The target is a carbonic anhydrase from Myxococcia.

Target sequence: MAHGKFGTVINCMDGRTQEPVLRWMKGRFDLDYVDNITEPGPDQVLLAGDEATRKALRRKLDISLRGHGSKVVAVIGHTDCAGNPVDNDKHLAQIQQSVAALEAMHLGVPVLGLWLDENWTVRQVAGRSADD

Starting minibinder sequence: QPEPTIKQLFIIALAAKLKRAGLLDRDLSPEERDRLWEIYSRGLTRAARLAQRGGSPEEARRLAEETFEENREAIAEIEEERRRRQ

Folding the sequences together gives this model.
């Protein structure tokens, strides 16, 4: 039916990340919609989360992937994150590790890691090139 | 910079093994993804228990190898089933 093209992001609850990430995803992948799964510090939640957290996240991802046919999954980290108050170098490492965690889930779509800097500019810092 | 936790080492090692084996870029049915998810989730639970017991980085890497072998076996079974259905 007419559902459009979907992507998925595991975003932060921080309101400053919302629009920049959604705009970047839509532009990069020609998407109509982006499912926005929020976590407090998504780049640490994927690494530190317990079994209950993993199951809850998997359920949300399944709705996006199976129900909406999402074509791509991103996880973000950002500067000045209350849910993960570490320096920028640590965030970048955790984004790489979070992409690894998502890859091991066998989602069946490309997985990307995104970084938002002090200017709230989005860059891809992990995962496969979008040109593929 | 803090060192990776036992769970993080497991995750990193497992994903690296899957990537090197070419097992990450697959077109999977929902049922196939559920099967592989169960293997990953059990591996993480085992890694968490290992961390609670004060396990070593080497033990985390061995657990990742075990989980990788389960993954590889499951994928081989999935591919055999597909060939039989064609």
């Amino acid at each position: 039916m007419a559902h459009g093209k979907f992507g998925t992001v595991i975003n932060c609850m921080d309101g400053r990340t919302q629009e920049p990430v959604l705009r970047w995803m839509k532009g990069r992948f020609d998407l109509d919609y982006v499912d926005n799964i929020t976590e407090p510090g998504p780049d640490q939640v994927l690494l530190a989360g317990d079994e209950a957290t993993r199951k809850a996240l998997r359920r949300k991802l399944d709705i996006s992937l199976r129900g909406h046919g999402s074509k791509v999954v991103a996880v973000i980290g950002h500067t000045d994150c209350a849910g993960n108050p570490v320096d920028n170098d640590k965030h970048l490492a955790q984004i790489q590790q979070s992409v690894a965690a998502l890859e091991a889930m066998h989602l069946g779509v490309p997985v990307l890691g995104l970084w938002l800097d002090e200017n709230w500019t989005v860059r891809q810092v992990a995962g496969r090139s979008a040109d593929d | 910079q803090p060192e990776p936790t036992i769970k993080q080492l497991f995750i990193i090692a497992l994903a690296a093994k899957l990537k090197r084996a070419g097992l990450l870029d697959r077109d999977l049915s929902p049922e196939e993804r559920d099967r592989l998810w169960e293997i990953y989730s059990r591996g993480l639970t085992r890694a968490a228990r290992l961390a609670q017991r004060g396990g070593s980085p080497e033990e985390a890497r061995r657990l990742a190898e075990e989980t990788f072998e389960e993954n590889r076996e499951a994928i081989a079974e999935i591919e055999e089933e597909r060939r039989r259905r064609q």

All structures and binding outcomes described here are computational predictions, and none comes from an experiment.

## Variant 1

The mutations p.Leu24Ser/p.Trp37Phe replace a binder loop leucine resting on target Glu103 and a helix 2 tryptophan lying against target Arg54, Arg58 and Met105. The variant is predicted to bind far worse than the starting design. No reliable pose emerges, and the two effects cannot be separated.

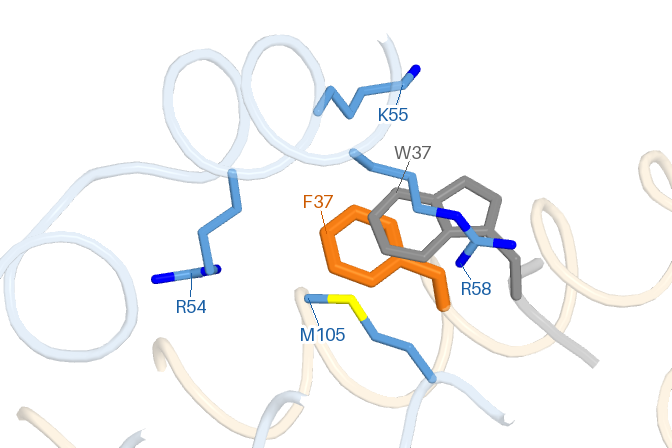
Close-up of p.Trp37Phe with target Arg54, Lys55, Arg58 and Met105, showing the old side chain in gray, the new in orange and target residues in blue. These views use one predicted model apiece and draw its polar contacts as dashes; a bond that most other predictions lack is treated as absent in the text.

## Variant 2

In p.Ile11Leu/p.Leu24Phe, the loop position changes along with binder Ile11, which contacts target Ala100 and Ala101 from helix 1. The calculation strongly disfavors the pair and finds no convincing placement. Both sites stay hydrophobic, so shape may be at fault.

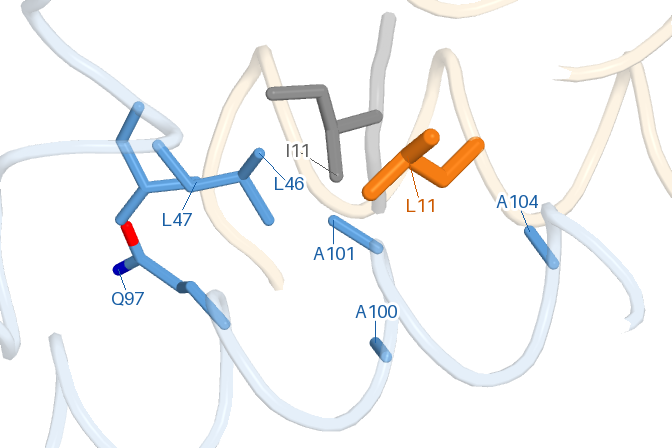
p.Ile11Leu with target Leu46, Leu47, Gln97, Ala100, Ala101 and Ala104.

## Variant 3

Here p.Leu24Phe alone alters the residue touching target Glu103. It is predicted to destabilize the complex severely, and the pose is again uncertain. An aromatic ring may be too bulky for this loop site. This mutation could account for variant 2, leaving p.Ile11Leu unjudged.

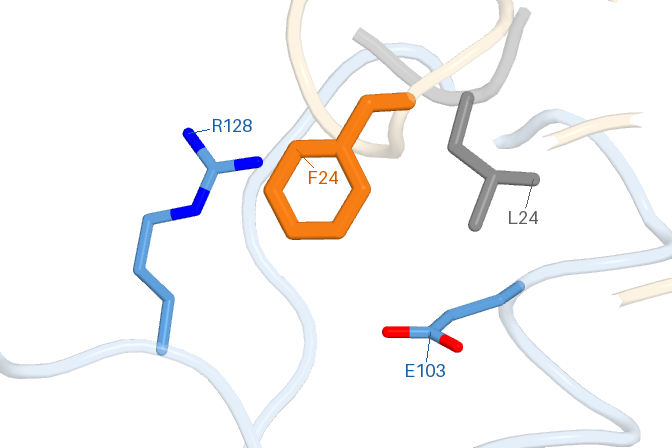
p.Leu24Phe, overlaid on the earlier pose, with target Glu103 and Arg128.

## Variant 4

The pair p.Trp37Gln/p.Thr45Ser changes the tryptophan beside target Arg54, Arg58 and Met105 and a helix 2 threonine hydrogen-bonded to Arg54. Predicted binding is much worse, with no dependable pose. Glutamine may offer too little nonpolar surface to the methionine and arginine stems, although the serine could also contribute.

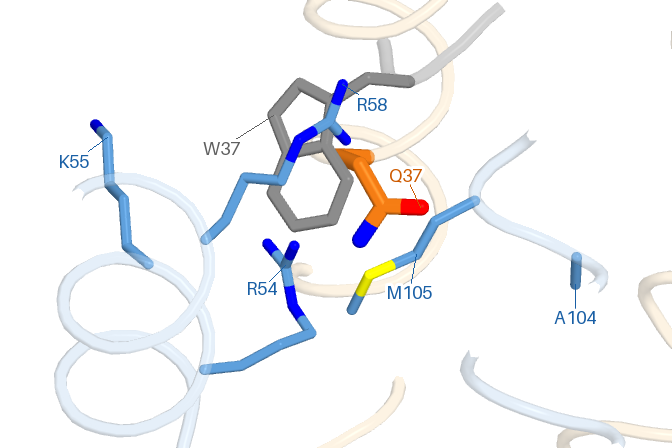
p.Trp37Gln with target Arg54, Lys55, Arg58, Ala104 and Met105.

## Variant 5

The mutation p.Leu44His replaces a helix 2 leucine that leans on target Arg54. It is predicted to stabilize the complex and becomes the running best. Histidine keeps that contact and adds a hydrogen bond to Arg54, which leucine's side chain cannot make and which probably explains the gain. Elsewhere, binder Lys7 no longer sits close to the similarly charged Arg54, while binder Arg33 loses its hydrogen bond to the target Leu107 backbone.

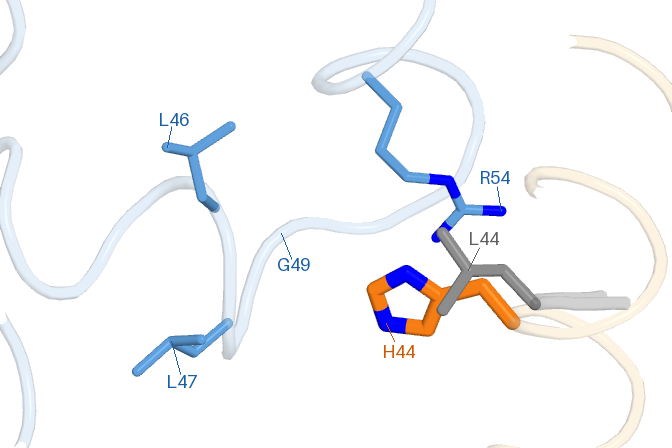
p.Leu44His with target Leu46, Leu47, Gly49 and Arg54.

## Variant 6

With p.Tyr40Pro, helix 2 gives up a ring that covers target Ala104 and Met105. The calculation heavily disfavors this variant and cannot place it with confidence. Proline lacks both the broad ring and a backbone amide hydrogen, so it likely disrupts the packing and the helix together.

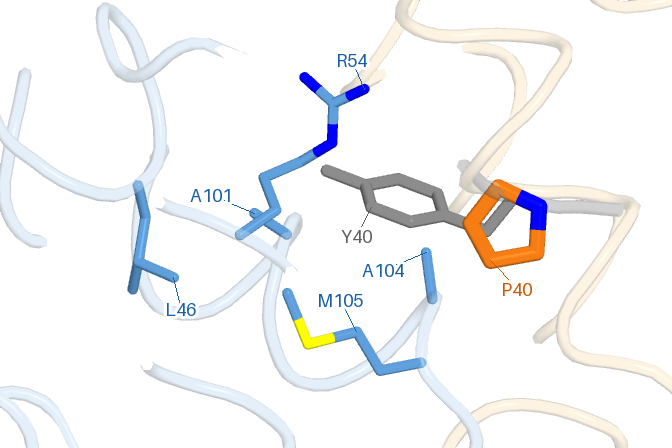
p.Tyr40Pro, overlaid on the earlier pose, with target Leu46, Arg54, Ala101, Ala104 and Met105.

## Variant 7

Binder Leu36, in helix 2, sits against target loop residue His106 and is changed by p.Leu36Gln. The variant is predicted to bind far worse and has no well-defined pose. A polar amide is presumably a poor substitute for a hydrocarbon against the histidine ring.

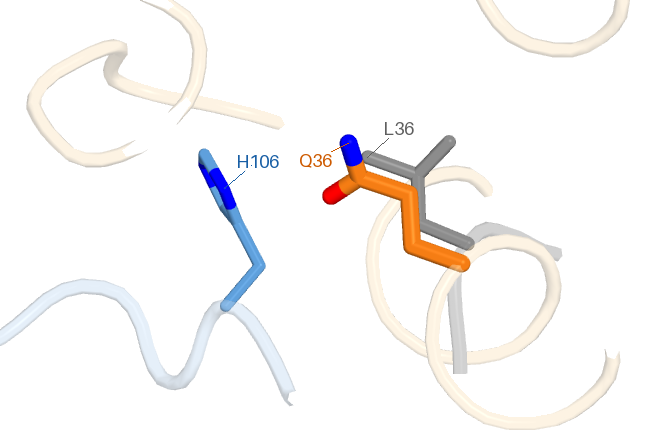
p.Leu36Gln with target His106.

## Variant 8

The combination p.Leu24Asn/p.Ser41Glu alters the loop contact with target Glu103 and a helix 2 serine whose backbone hydrogen-bonds to target Arg54. It is predicted to destabilize the complex greatly, leaving no credible pose. Lost nonpolar contact at position 24 or crowding at position 41 could each be responsible.

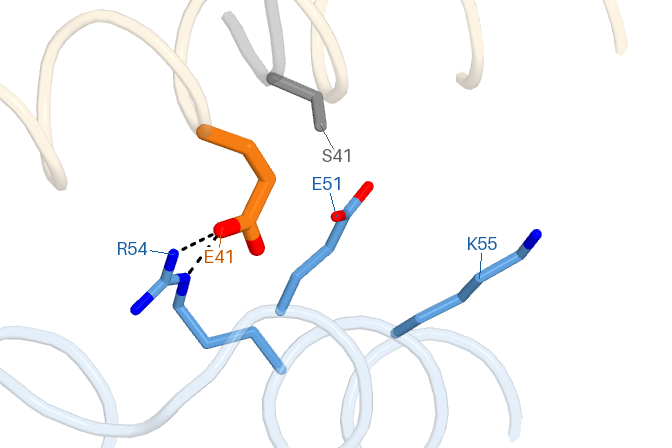
p.Ser41Glu with target Glu51, Arg54 and Lys55.

## Variant 9

In the running best, binder Arg33 in helix 2 hydrogen-bonds to the target His106 backbone and lies along Leu107. The mutation p.Arg33Gln is strongly disfavored by the calculation, and no trustworthy pose results. The shorter, neutral glutamine may be unable to reach and hold this target loop.

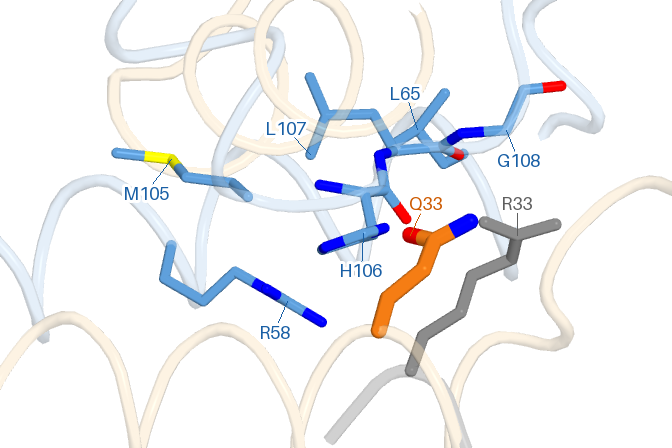
p.Arg33Gln, overlaid on the earlier pose, with target Arg58, Leu65, Met105, His106, Leu107 and Gly108.

## Variant 10

The mutations p.Leu36Phe/p.Ile75Gln affect two neighbors of target His106: Leu36 rests on it, and Ile75 in helix 3 only grazes it. This variant is predicted to bind worse. Phe36 still meets His106, Gln75 makes no lasting target contact, and binder Arg33 regains its bond to the Leu107 backbone. However, binder Gln8, Leu18 and Leu24 lose their contacts with target Leu47, His106 and Glu103, respectively. Either mutation may have shifted the fit.

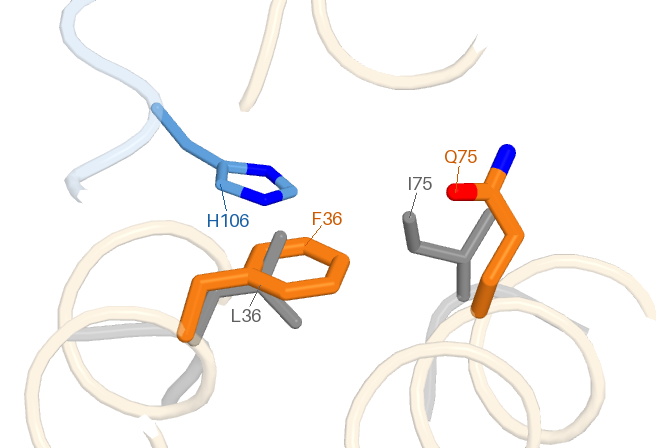
p.Leu36Phe/p.Ile75Gln with target His106.

## Variant 11

Two charges are reversed in p.Lys7Glu/p.Arg33Glu. Binder Lys7, in helix 1, hydrogen-bonds to the target Ala48 backbone, and Arg33 engages His106 and Leu107. A large destabilization is predicted, with the pose unresolved. Glutamate cannot donate hydrogen bonds to backbone carbonyls, and variant 9 suggests that losing Arg33 could suffice.

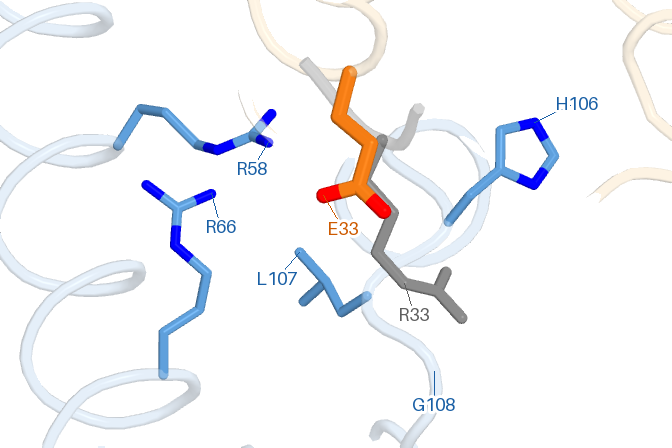
p.Arg33Glu with target Arg58, Arg66, His106, Leu107 and Gly108.

## Variant 12

On its own, p.Trp37Phe shrinks the ring that meets target Arg54, Arg58 and Met105. The variant is predicted to bind far better and becomes the running best, retaining His44. Phe37 keeps all three contacts and adds target Lys55. Binder Tyr40 now reaches target Ala101, although binder Gln8 leaves Leu47. The smaller ring probably settles more closely among the long side chains while remaining nonpolar. This points to p.Leu24Ser as the liability in variant 1, though that variant also lacked His44.

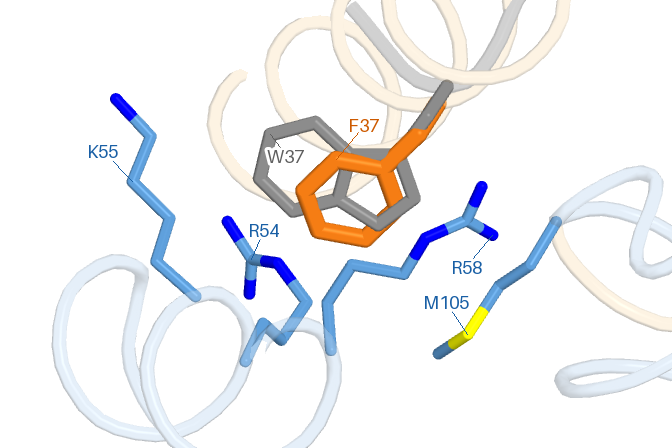
p.Trp37Phe with target Arg54, Lys55, Arg58 and Met105.

## Variant 13

The mutation p.Ser41Asn replaces a serine that now hydrogen-bonds to target Arg54 through both backbone and side chain. The calculation disfavors it by a wide margin. Asn41 holds no stable contact with the target, and binder Leu18 parts from His106. As with glutamate earlier, a larger side chain may not fit beside Arg54.

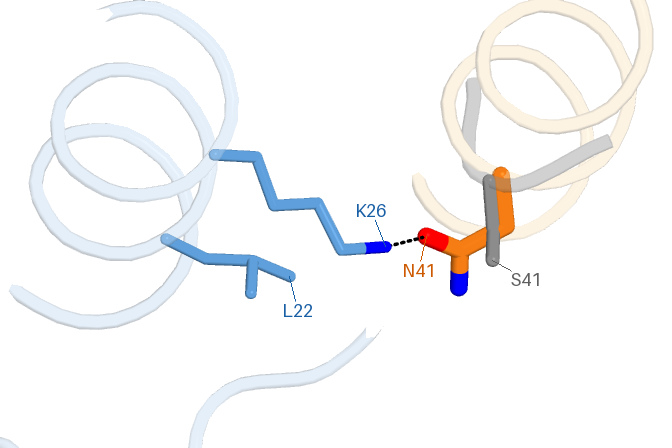
p.Ser41Asn, with the old binder overlaid on the new pose, and target Leu22 and Lys26.

## Variant 14

In p.Gln8Glu/p.Ile12Leu, both original helix 1 residues touch target Gln97, and Gln8 also hydrogen-bonds to it. The pair is predicted to stabilize the complex and is carried forward. Glu8 gives up that hydrogen bond but contacts Leu47 and Gln97 and forms a salt bridge with target Lys90. Leu12 stays on Gln97, and binder Pro2 gains a contact with target Asp89. The new charge pair is a plausible cause, but neither mutation is tested alone.

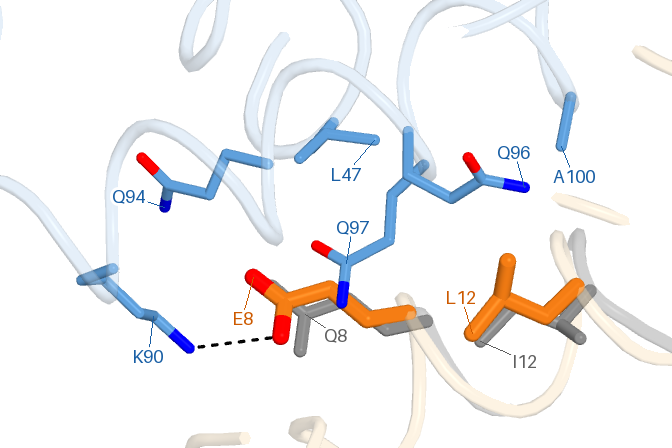
p.Gln8Glu/p.Ile12Leu with target Leu47, Lys90, Gln94, Gln96, Gln97 and Ala100.

## Variant 15

The mutation p.Leu36Glu places an acid where leucine meets target His106. Binding is predicted to be much worse, and no clear pose is found. Together with the glutamine result, this suggests that the site needs nonpolar packing.

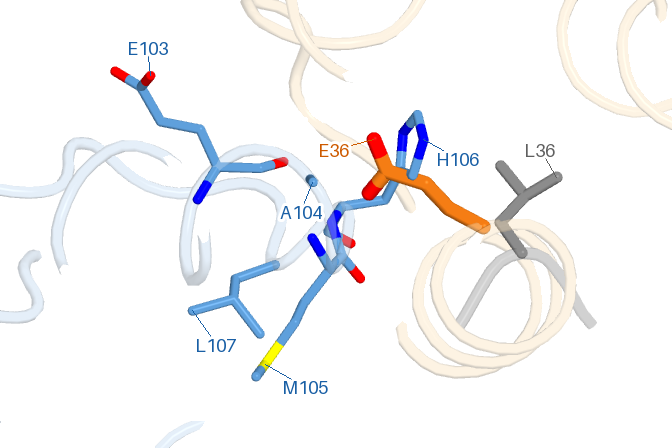
p.Leu36Glu, overlaid on the earlier pose, with target Glu103, Ala104, Met105, His106 and Leu107.

## Variant 16

With p.Leu24Ile, the loop leucine against target Glu103 becomes its isomer. Predicted binding is essentially unchanged, and the running best keeps Leu24. Isoleucine maintains the contact, probably because it has the same size and aliphatic character.

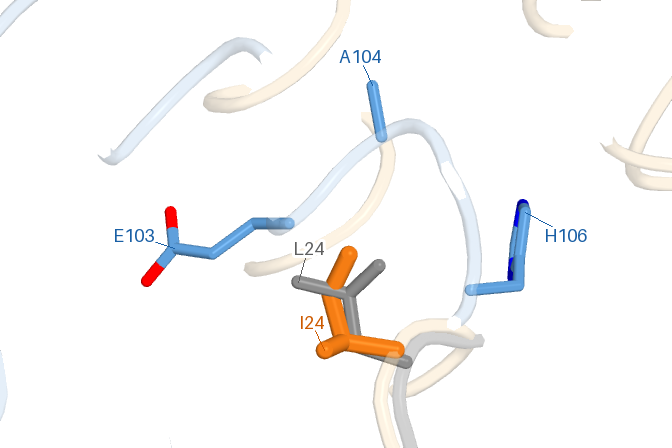
p.Leu24Ile with target Glu103, Ala104 and His106.

## Final design and target preferences

The best design overall is variant 14, which carries p.Gln8Glu/p.Ile12Leu/p.Trp37Phe/p.Leu44His and is predicted to bind far better than the starting design.

Final sequence: QPEPTIKELFILALAAKLKRAGLLDRDLSPEERDRLFEIYSRGHTRAARLAQRGGSPEEARRLAEETFEENREAIAEIEEERRRRQ

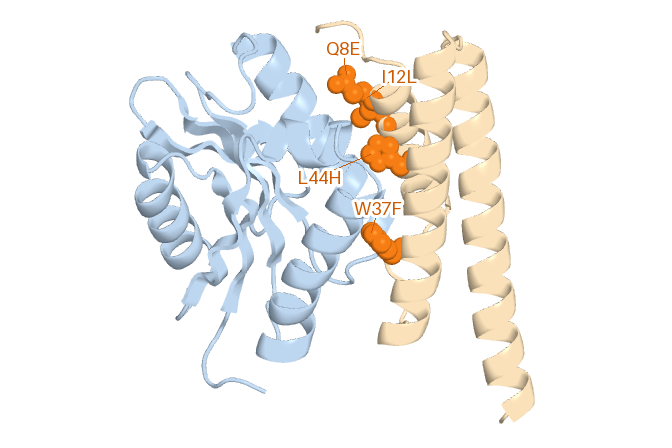
The final complex, with the target in pale blue, the binder in pale orange and side chains differing from the start as orange spheres.

Around target Arg54, the predictions favor a compact aromatic ring at binder position 37, a small serine at 41 and a hydrogen-bonding histidine at 44. Along target Glu103 to Leu107, they favor a medium aliphatic residue at binder position 24, arginine at 33, leucine at 36 and tyrosine at 40. Glu8, paired with target Lys90, is favored in combination with Leu12. Binder Asp34 also forms modelled salt bridges with target Arg58 and Arg66, though its importance is untested.

The calculations argue against phenylalanine at 24, glutamine at 33, polar or acidic residues at 36, proline at 40 and asparagine at 41. Polar residues at 24 and 37 and glutamate at 33 and 41 also look unfavorable, but appear only alongside other mutations.